# Minibinder mutants against a Polaromonas sulfotransferase

The target is a sulfotransferase family protein from Polaromonas eurypsychrophila.

Target sequence: MNYLSISMAKYSKILITGLGRSGTTAVASIIKNIGYFLGEEVSHASLEDFYLRRLLASGEIDSVRTELYRRCEKHDLVAYKDPKLFGLHGQKLLSKITNDWLYIFVIRDVLSISRRNVKSIGVELDAALLNATHSQLKLINFYKKVKLSNPTYIVSFEQLNSIEEFLKEFTSFLGFDMSTQQLDDLRVSVGIDKGRYLSIANIKI

The site spans several helices and loops, mixing basic side chains with hydrophobic patches. A 72-residue minibinder meets it with two helices.

Starting design: DREELEEFLEEVEFAIREVDKLKEKFYKAKEKAREEGDKEKEEEFDKLEDIYDWIDNQLEDIAEKIEDLLDE

In silico complex, binder last:
């Protein structure tokens, strides 16, 4: 669902990253429902493009750049969500793209992430805390690099629990001047995605 | 030395790629389980994704340490 013309978008090119289980999929759903193209074959559970994810993981960063700009030639609004964008290979993309790409960084309380890892993986809490803390330090260090050349925006998982206020603030930042009805329509569309694609993300919309 | 470290880095990067292939299989299996209404299988594959995300992070940390040694 497209709410506004391309001439109103402040950022036409968006990259979304963050720790696993921090809410990146919910942010990707919001971006998708505003009208950004995420790819031809995206995961229903994660909203990650299968092709770009494979290229990024294998370190084929020039191919990632080429595909992103191919999409920009065909679509007015382009986005890509991948937790690996702040990883070893993904950080190298920054030097290959123009400085008009907005990076969105999604964060969440590391204790909450760690408790999920204890439950899912069976590691001890201290190991889970160290791992989550190291990963978040990596994310923040990458944010510091990105902000030197590119626009950035930080989203906390906790803001998503107040979805109406978040959507108003977030769409305004992106340059979309949405009415109360348009914001409610967006919220409903993201809730449909939650029922279909985000059921395991456990985020209230 | 240096040549051994470069070989180790290549092996770690290969392992990262193989882990990512398995994660992709788990994503697809989880989606299929959800579509079929099989909540137990969906949860099992969700846990496998978390396990392999953890492994991926450890391998990337090792690769970064090897690259640091190569830059010395």
């Amino acid at each position: 669902m497209n709410y506004l013309s391309i001439s109103m978008a402040k950022y036409s090119k968006i990259l979304i990253t963050g720790l696993g289980r921090s809410g990146t999929t919910a942010v990707a759903s919001i971006i998708k429902n505003i009208g950004y193209f995420l790819g031809e074959e995206v995961s229903h559970a994660s909203l990650e493009d299968f092709y770009l994810r494979r290229l990024l993981a294998s370190g084929e960063i020039d191919s990632v750049r080429t595909e992103l700009y191919r999409r920009c030639e065909k679509h007015d609004l382009v986005a890509y969500k991948d937790p690996k964008l702040f990883g070893l290979h993904g950080q190298k993309l920054l030097s290959k793209i123009t400085n008009d790409w907005l990076y969105i960084f999604v964060i969440r309380d590391v204790l909450s992430i760690s408790r999920r890892n204890v439950k899912s993986i069976g590691v001890e809490l201290d190991a889970a805390l160290l791992n989550a803390t190291h990963s978040q330090l990596k994310l923040i260090n990458f944010y510091k690099k990105v902000k030197l050349s590119n626009p950035t925006y930080i989203v906390s998982f906790e803001q998503l629990n107040s979805i109406e206020e978040f959507l108003k603030e977030f769409t305004s930042f992106l340059g979309f001047d949405m009415s109360t009805q348009q914001l409610d329509d967006l919220r409903v569309s993201v809730g449909i995605d939650k029922g279909r694609y985000l059921s395991i993300a456990n985020i209230k919309i | 030395d240096r040549e051994e470290l470069e070989e180790f880095l290549e092996e770690v990067e290969f392992a990262i790629r193989e882990v990512d292939k398995l994660k992709e299989k788990f994503y697809k299996a989880k989606e299929k389980a959800r579509e079929e209404g099989d909540k137990e299988k969906e949860e099992e594959f969700d846990k496998l994704e978390d396990i392999y995300d953890w492994i991926d992070n450890q391998l990337e940390d090792i690769a970064e340490k090897i690259e640091d040694l190569l830059d010395e």

Nothing here is measured in a lab: structures and effects alike are computer predictions. Each mutant is built on, and compared with, the best design so far, called the working design. All mutations are in the binder.

## 1. K23R

K23, in helix 1, sits near the like charges of target R53 and K84. The K23R variant, set against the working design, is predicted to be an equivalent binder. Arginine keeps the positive charge beside the same neighbours, so any repulsion probably remains.

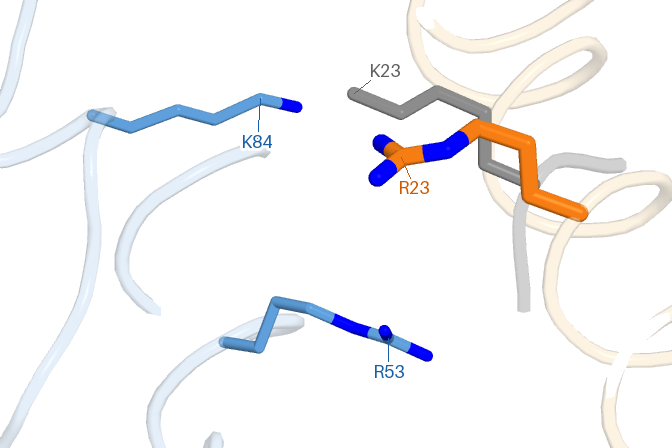
K23R with target R53 and K84; the old side chain is gray, the new one orange and the target's residues blue. Here and below, any dashes link polar atoms that lie close in one sampled model; only those that persist from model to model count as bonds in the text.

## 2. E42T

E42, in helix 2, rests against target I200. Basically, E42T leaves predicted binding where it is. Threonine makes no lasting target contact, which suggests that touching I200 contributes little.

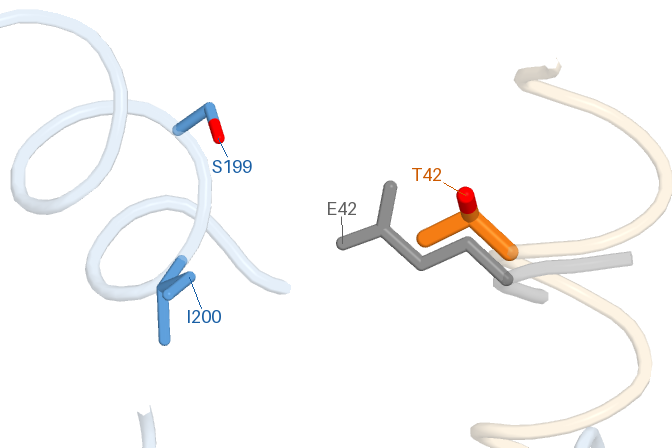
E42T with target S199 and I200.

## 3. E13L

E13, in helix 1, only grazes target H89. The computed verdict on E13L is unchanged binding. Leucine brushes target L88 and H89, probably too lightly for its hydrophobicity to pay off.

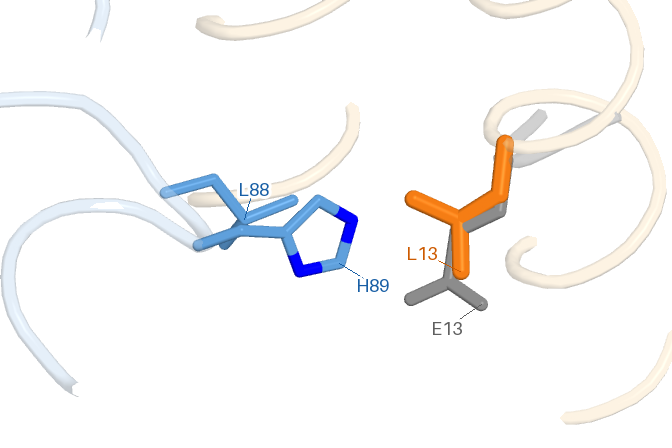
E13L with target L88 and H89.

## 4. E13Q/K47I

E13 skims target H89, and K47 in helix 2 skims target S120. This variant is predicted to bind more weakly than the working design. The binder can no longer be placed reliably, so contacts cannot explain the loss or assign it to either mutation.

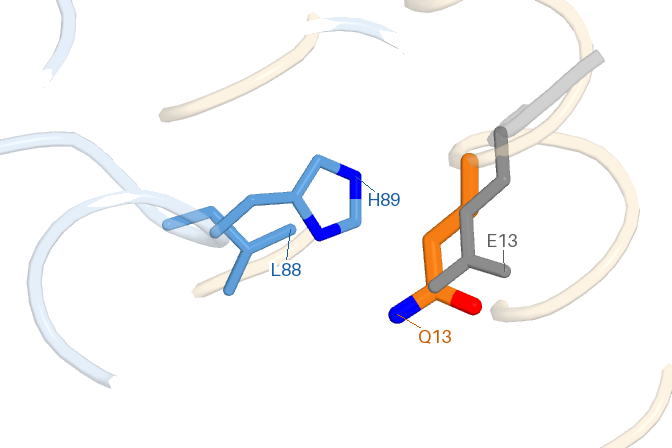
E13Q with target L88 and H89.

## 5. K28R/W54F

K28, in helix 1, lies against target F50, while W54 in helix 2 covers target I121, V123, A127, A128 and N131. The pair pushes modelled binding neither up nor down. R28 only grazes F50, and F54 loses the alanines but keeps I121, V123 and N131. A smaller aromatic ring apparently covers enough of this largely hydrophobic patch.

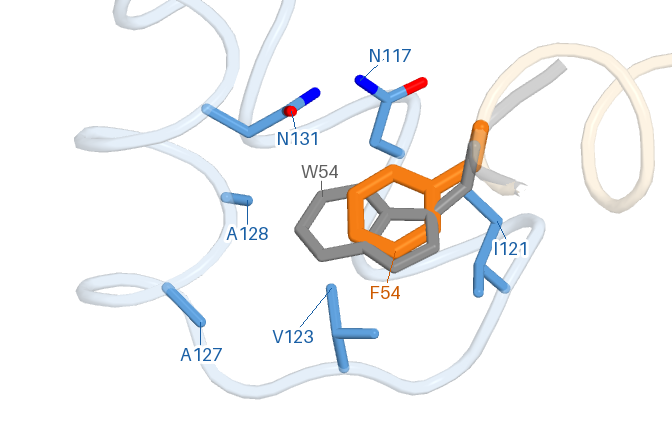
W54F with target I121, V123, A127, A128 and N131.

## 6. E31D/Q58N

E31, in helix 1, hydrogen-bonds to target S43, and Q58 in helix 2 to target N131. The predicted verdict is greatly improved binding, and this mutant becomes the working design.

D31 keeps the S43 bond, nestles against target H44 and adds hydrogen bonds to the backbone of H44 and A45. N58 hardly reaches N131. Nearby, binder Y27 gains a hydrogen bond to target E48, and binder K30 meets A45. The shorter carboxylate plausibly fits the loop's backbone NH groups and draws helix 1 closer, though neither mutation is tested alone.

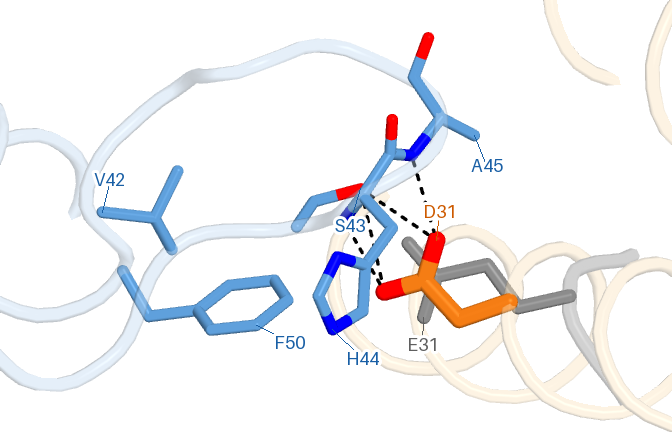
E31D with target S43, H44 and A45.

## 7. D61N

D61, in helix 2, hydrogen-bonds to target H134 and forms a salt bridge with target K138. The D61N variant is expected to bind about as well as the working design. Asparagine hydrogen-bonds to both partners, so a neutral polar group seems sufficient here.

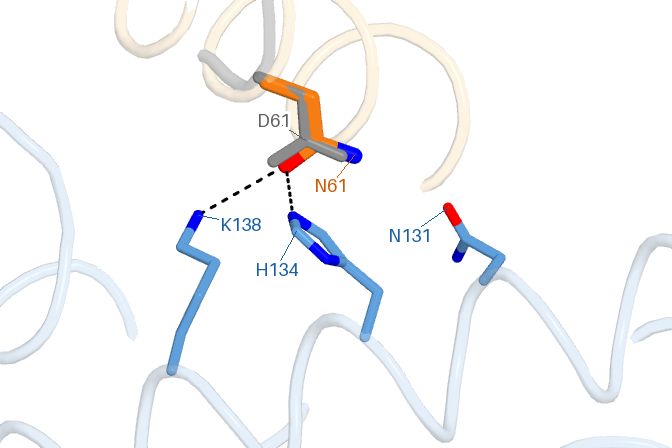
D61N with target H134 and K138.

## 8. E24A/N57S

E24, in helix 1, contacts target F50 and pairs with target R54; N57 in helix 2 brushes target N131 and S135. Basically, predicted binding stays put. A24 still touches F50, and S57 hydrogen-bonds to S135. The lost salt bridge is either dispensable or offset by new contacts.

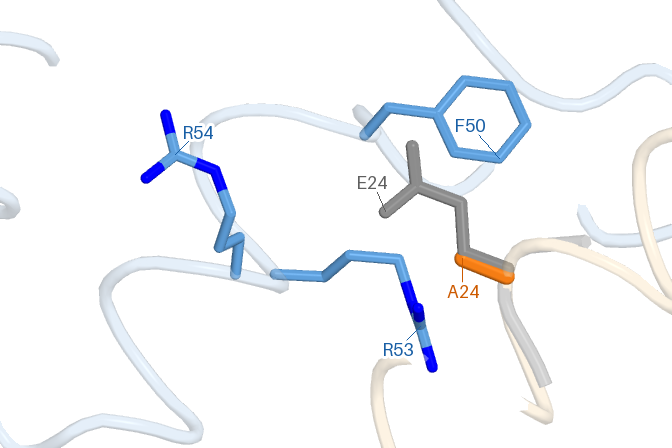
E24A with target F50, R53 and R54.

## 9. D50H

D50, in helix 2, forms salt bridges with target R21 and R116, hydrogen-bonds to target S120 and lies against target I121. The computed verdict on D50H is reduced binding. Histidine hydrogen-bonds to target R21 and N117 but forms neither salt bridge, and binder E49 also loses its pairing with R21. This arginine-rich spot probably prefers a compact negative charge.

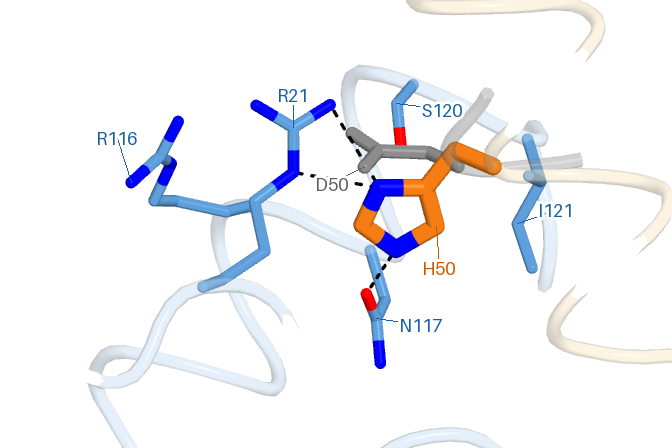
D50H with target R21, R116, N117 and S120.

## 10. Y27M

Y27, in helix 1, contacts target S43, S46, E48, F50 and R53, with a hydrogen bond to E48. The Y27M variant is a stronger predicted binder and takes over as the working design.

Methionine keeps the contacts with E48, F50 and R53, and binder E24 gains a salt bridge to R53. A flexible nonpolar chain may fit between F50 and the arginine's stem better than a rigid ring, outweighing the lost hydrogen bond.

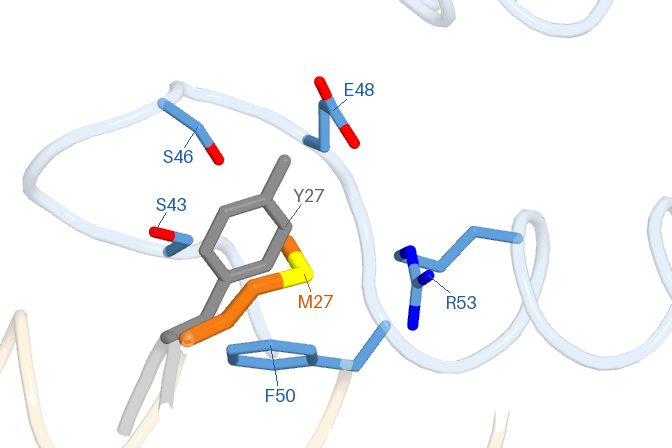
Y27M with target E48, F50 and R53.

## 11. D31Y

D31 hydrogen-bonds to target S43 and the backbone of target H44 and A45. D31Y pushes modelled binding downward. Tyrosine merely leans on H44, with all those hydrogen bonds gone, and binder K30 loses touch with A45. Taken with the earlier glutamate, this suggests that the loop favors a short hydrogen-bond acceptor.

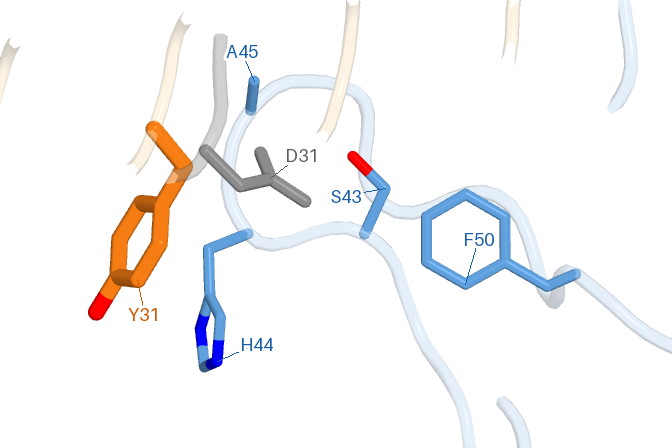
D31Y with target S43, H44 and A45.

## 12. D56E/E67L

In helix 2, D56 forms a salt bridge with target K84, and E67 grazes target L88 and K92. The predicted verdict is improved binding, so both mutations join the working design.

E56 keeps the bridge, and L67 only brushes L88. Binder D53 and N57 now engage K84 too, while binder D50 loses its bridge to target R116. Surrounding the lysine more fully may explain the gain, but the two mutations cannot be separated.

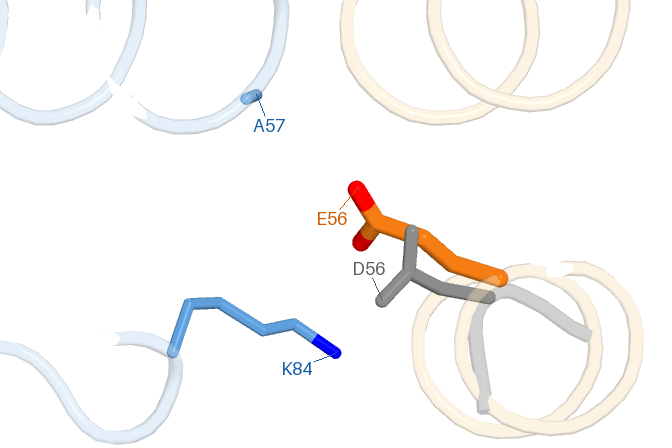
D56E with target A57 and K84.

## 13. D20Q

D20, in helix 1, forms a salt bridge with target R53 and touches target A57. Set against the working design, D20Q is predicted to be a weaker binder. Glutamine keeps A57 and hydrogen-bonds to R53, but lacks the charge. That probably matters because binder K23 holds another positive charge close by.

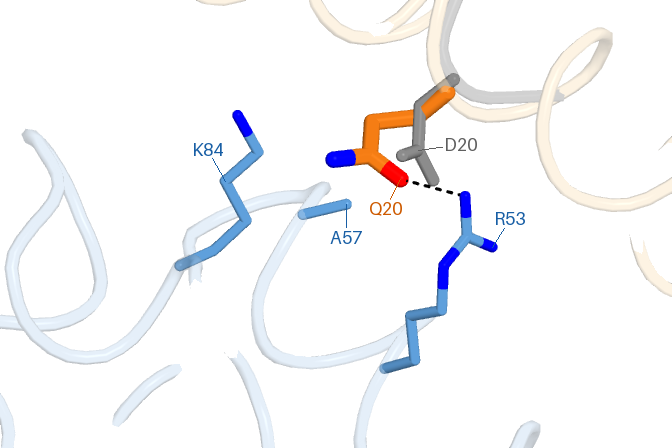
D20Q with target R53, A57 and K84.

## 14. K23R/I51L

K23 remains near target R53 and K84, and I51 in helix 2 rests on target I121. Basically, these mutations leave computed binding level. R23 lies against R53, still like charge beside like, and L51 keeps the I121 contact. Both swaps preserve the side chain's character, which likely explains the tie.

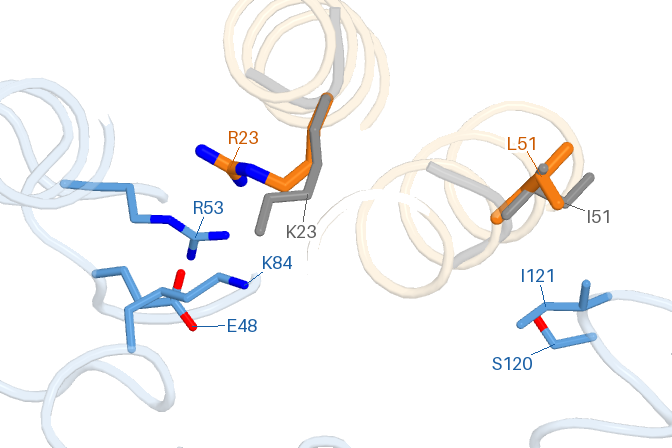
K23R/I51L with target R53, K84 and I121.

## 15. K28R/E60D

K28 pairs with target E41 and touches target F50, near target R54; E60 in helix 2 lies against target L88. The modelled verdict is unchanged binding. R28 reproduces the lysine's contacts, while the shorter D60 only skims target K84 and L88. Close contact with L88 appears optional.

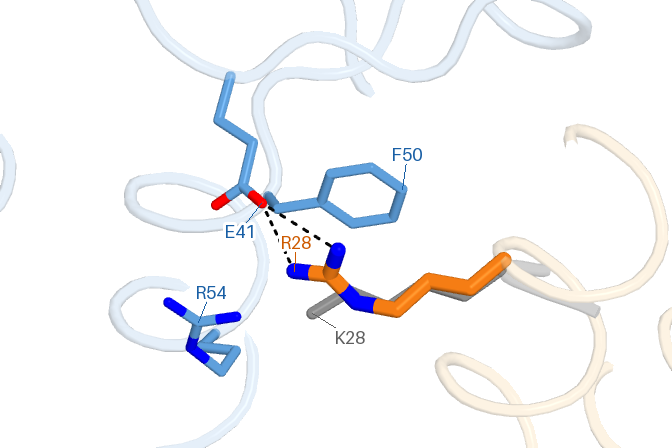
K28R with target E41, F50 and R54.

## 16. R34Q/K47R

R34, in helix 1, touches target A45, and K47 rests on target S120. This variant is predicted to be on a par with the working design. Q34 trades A45 for a hydrogen bond to the backbone of target R196, and R47 stays on S120. The exchange seems to be an even one.

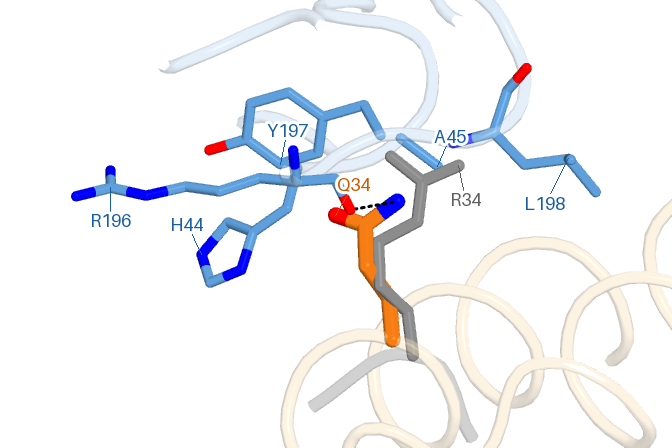
R34Q with target A45 and R196.

## 17. D50G/D61Q

D50 pairs with target R21 and contacts target S120 and I121, while D61 bonds to target H134 and K138. Together, the mutations push predicted binding downward. G50 retains only a faint touch on I121, and Q61 gives up K138, resting on H134 and hydrogen-bonding to target N131. Since D50H also lowers the prediction and D61N does not, losing D50 is the likelier cause, though this mutant does not isolate it.

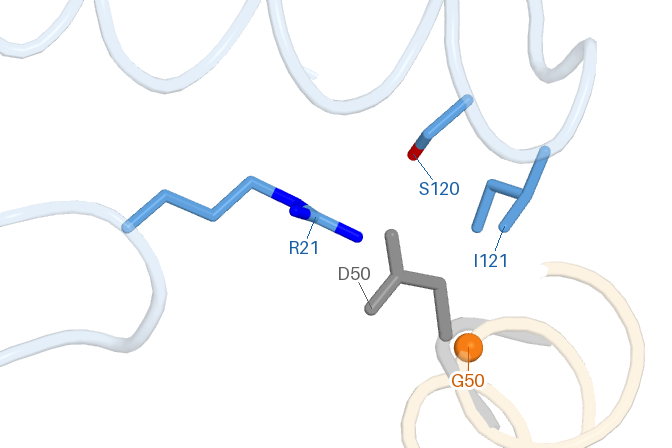
D50G with target R21, S120 and I121.

## Final design

The best design carries Y27M/E31D/D56E/Q58N/E67L. It is predicted to bind far better than the starting design, with a confidently modelled interface.

Final sequence: DREELEEFLEEVEFAIREVDKLKEKFMKAKDKAREEGDKEKEEEFDKLEDIYDWIENNLEDIAEKILDLLDE

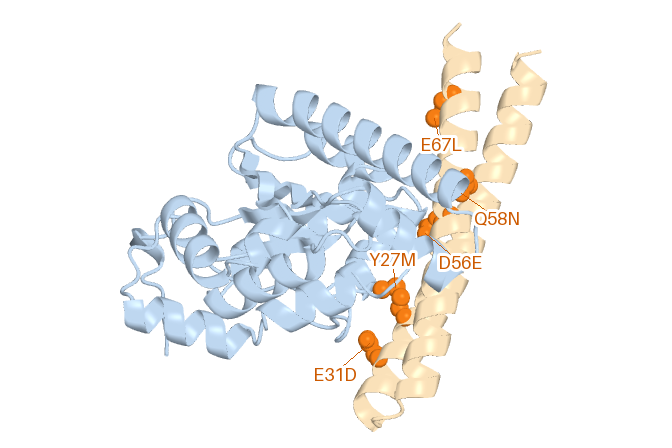
The whole final complex, with the target pale blue, the binder pale orange and side chains that differ from the start as orange spheres.

## What the target wants

The predictions favor acidic side chains facing the target's basic ones: binder D20 at R53, D50 at R21, and D53 and E56 around K84. They also favor a short aspartate at binder position 31, hydrogen-bonding to the target's S43–A45 loop, and methionine over tyrosine at 27, against target F50 and R53.

On the target's I121/V123 patch, the designs keep an aromatic residue at binder position 54 and a branched hydrophobic one at 51, with phenylalanine and leucine tolerated in double mutants. Position 61 accepts aspartate or asparagine, and the substitutions tried at 23, 24, 28, 34, 42, 57 and 60 make little predicted difference.

The changes to avoid are removing the charge at 20 or 50, placing a bulky ring at 31, and combining E13Q with K47I.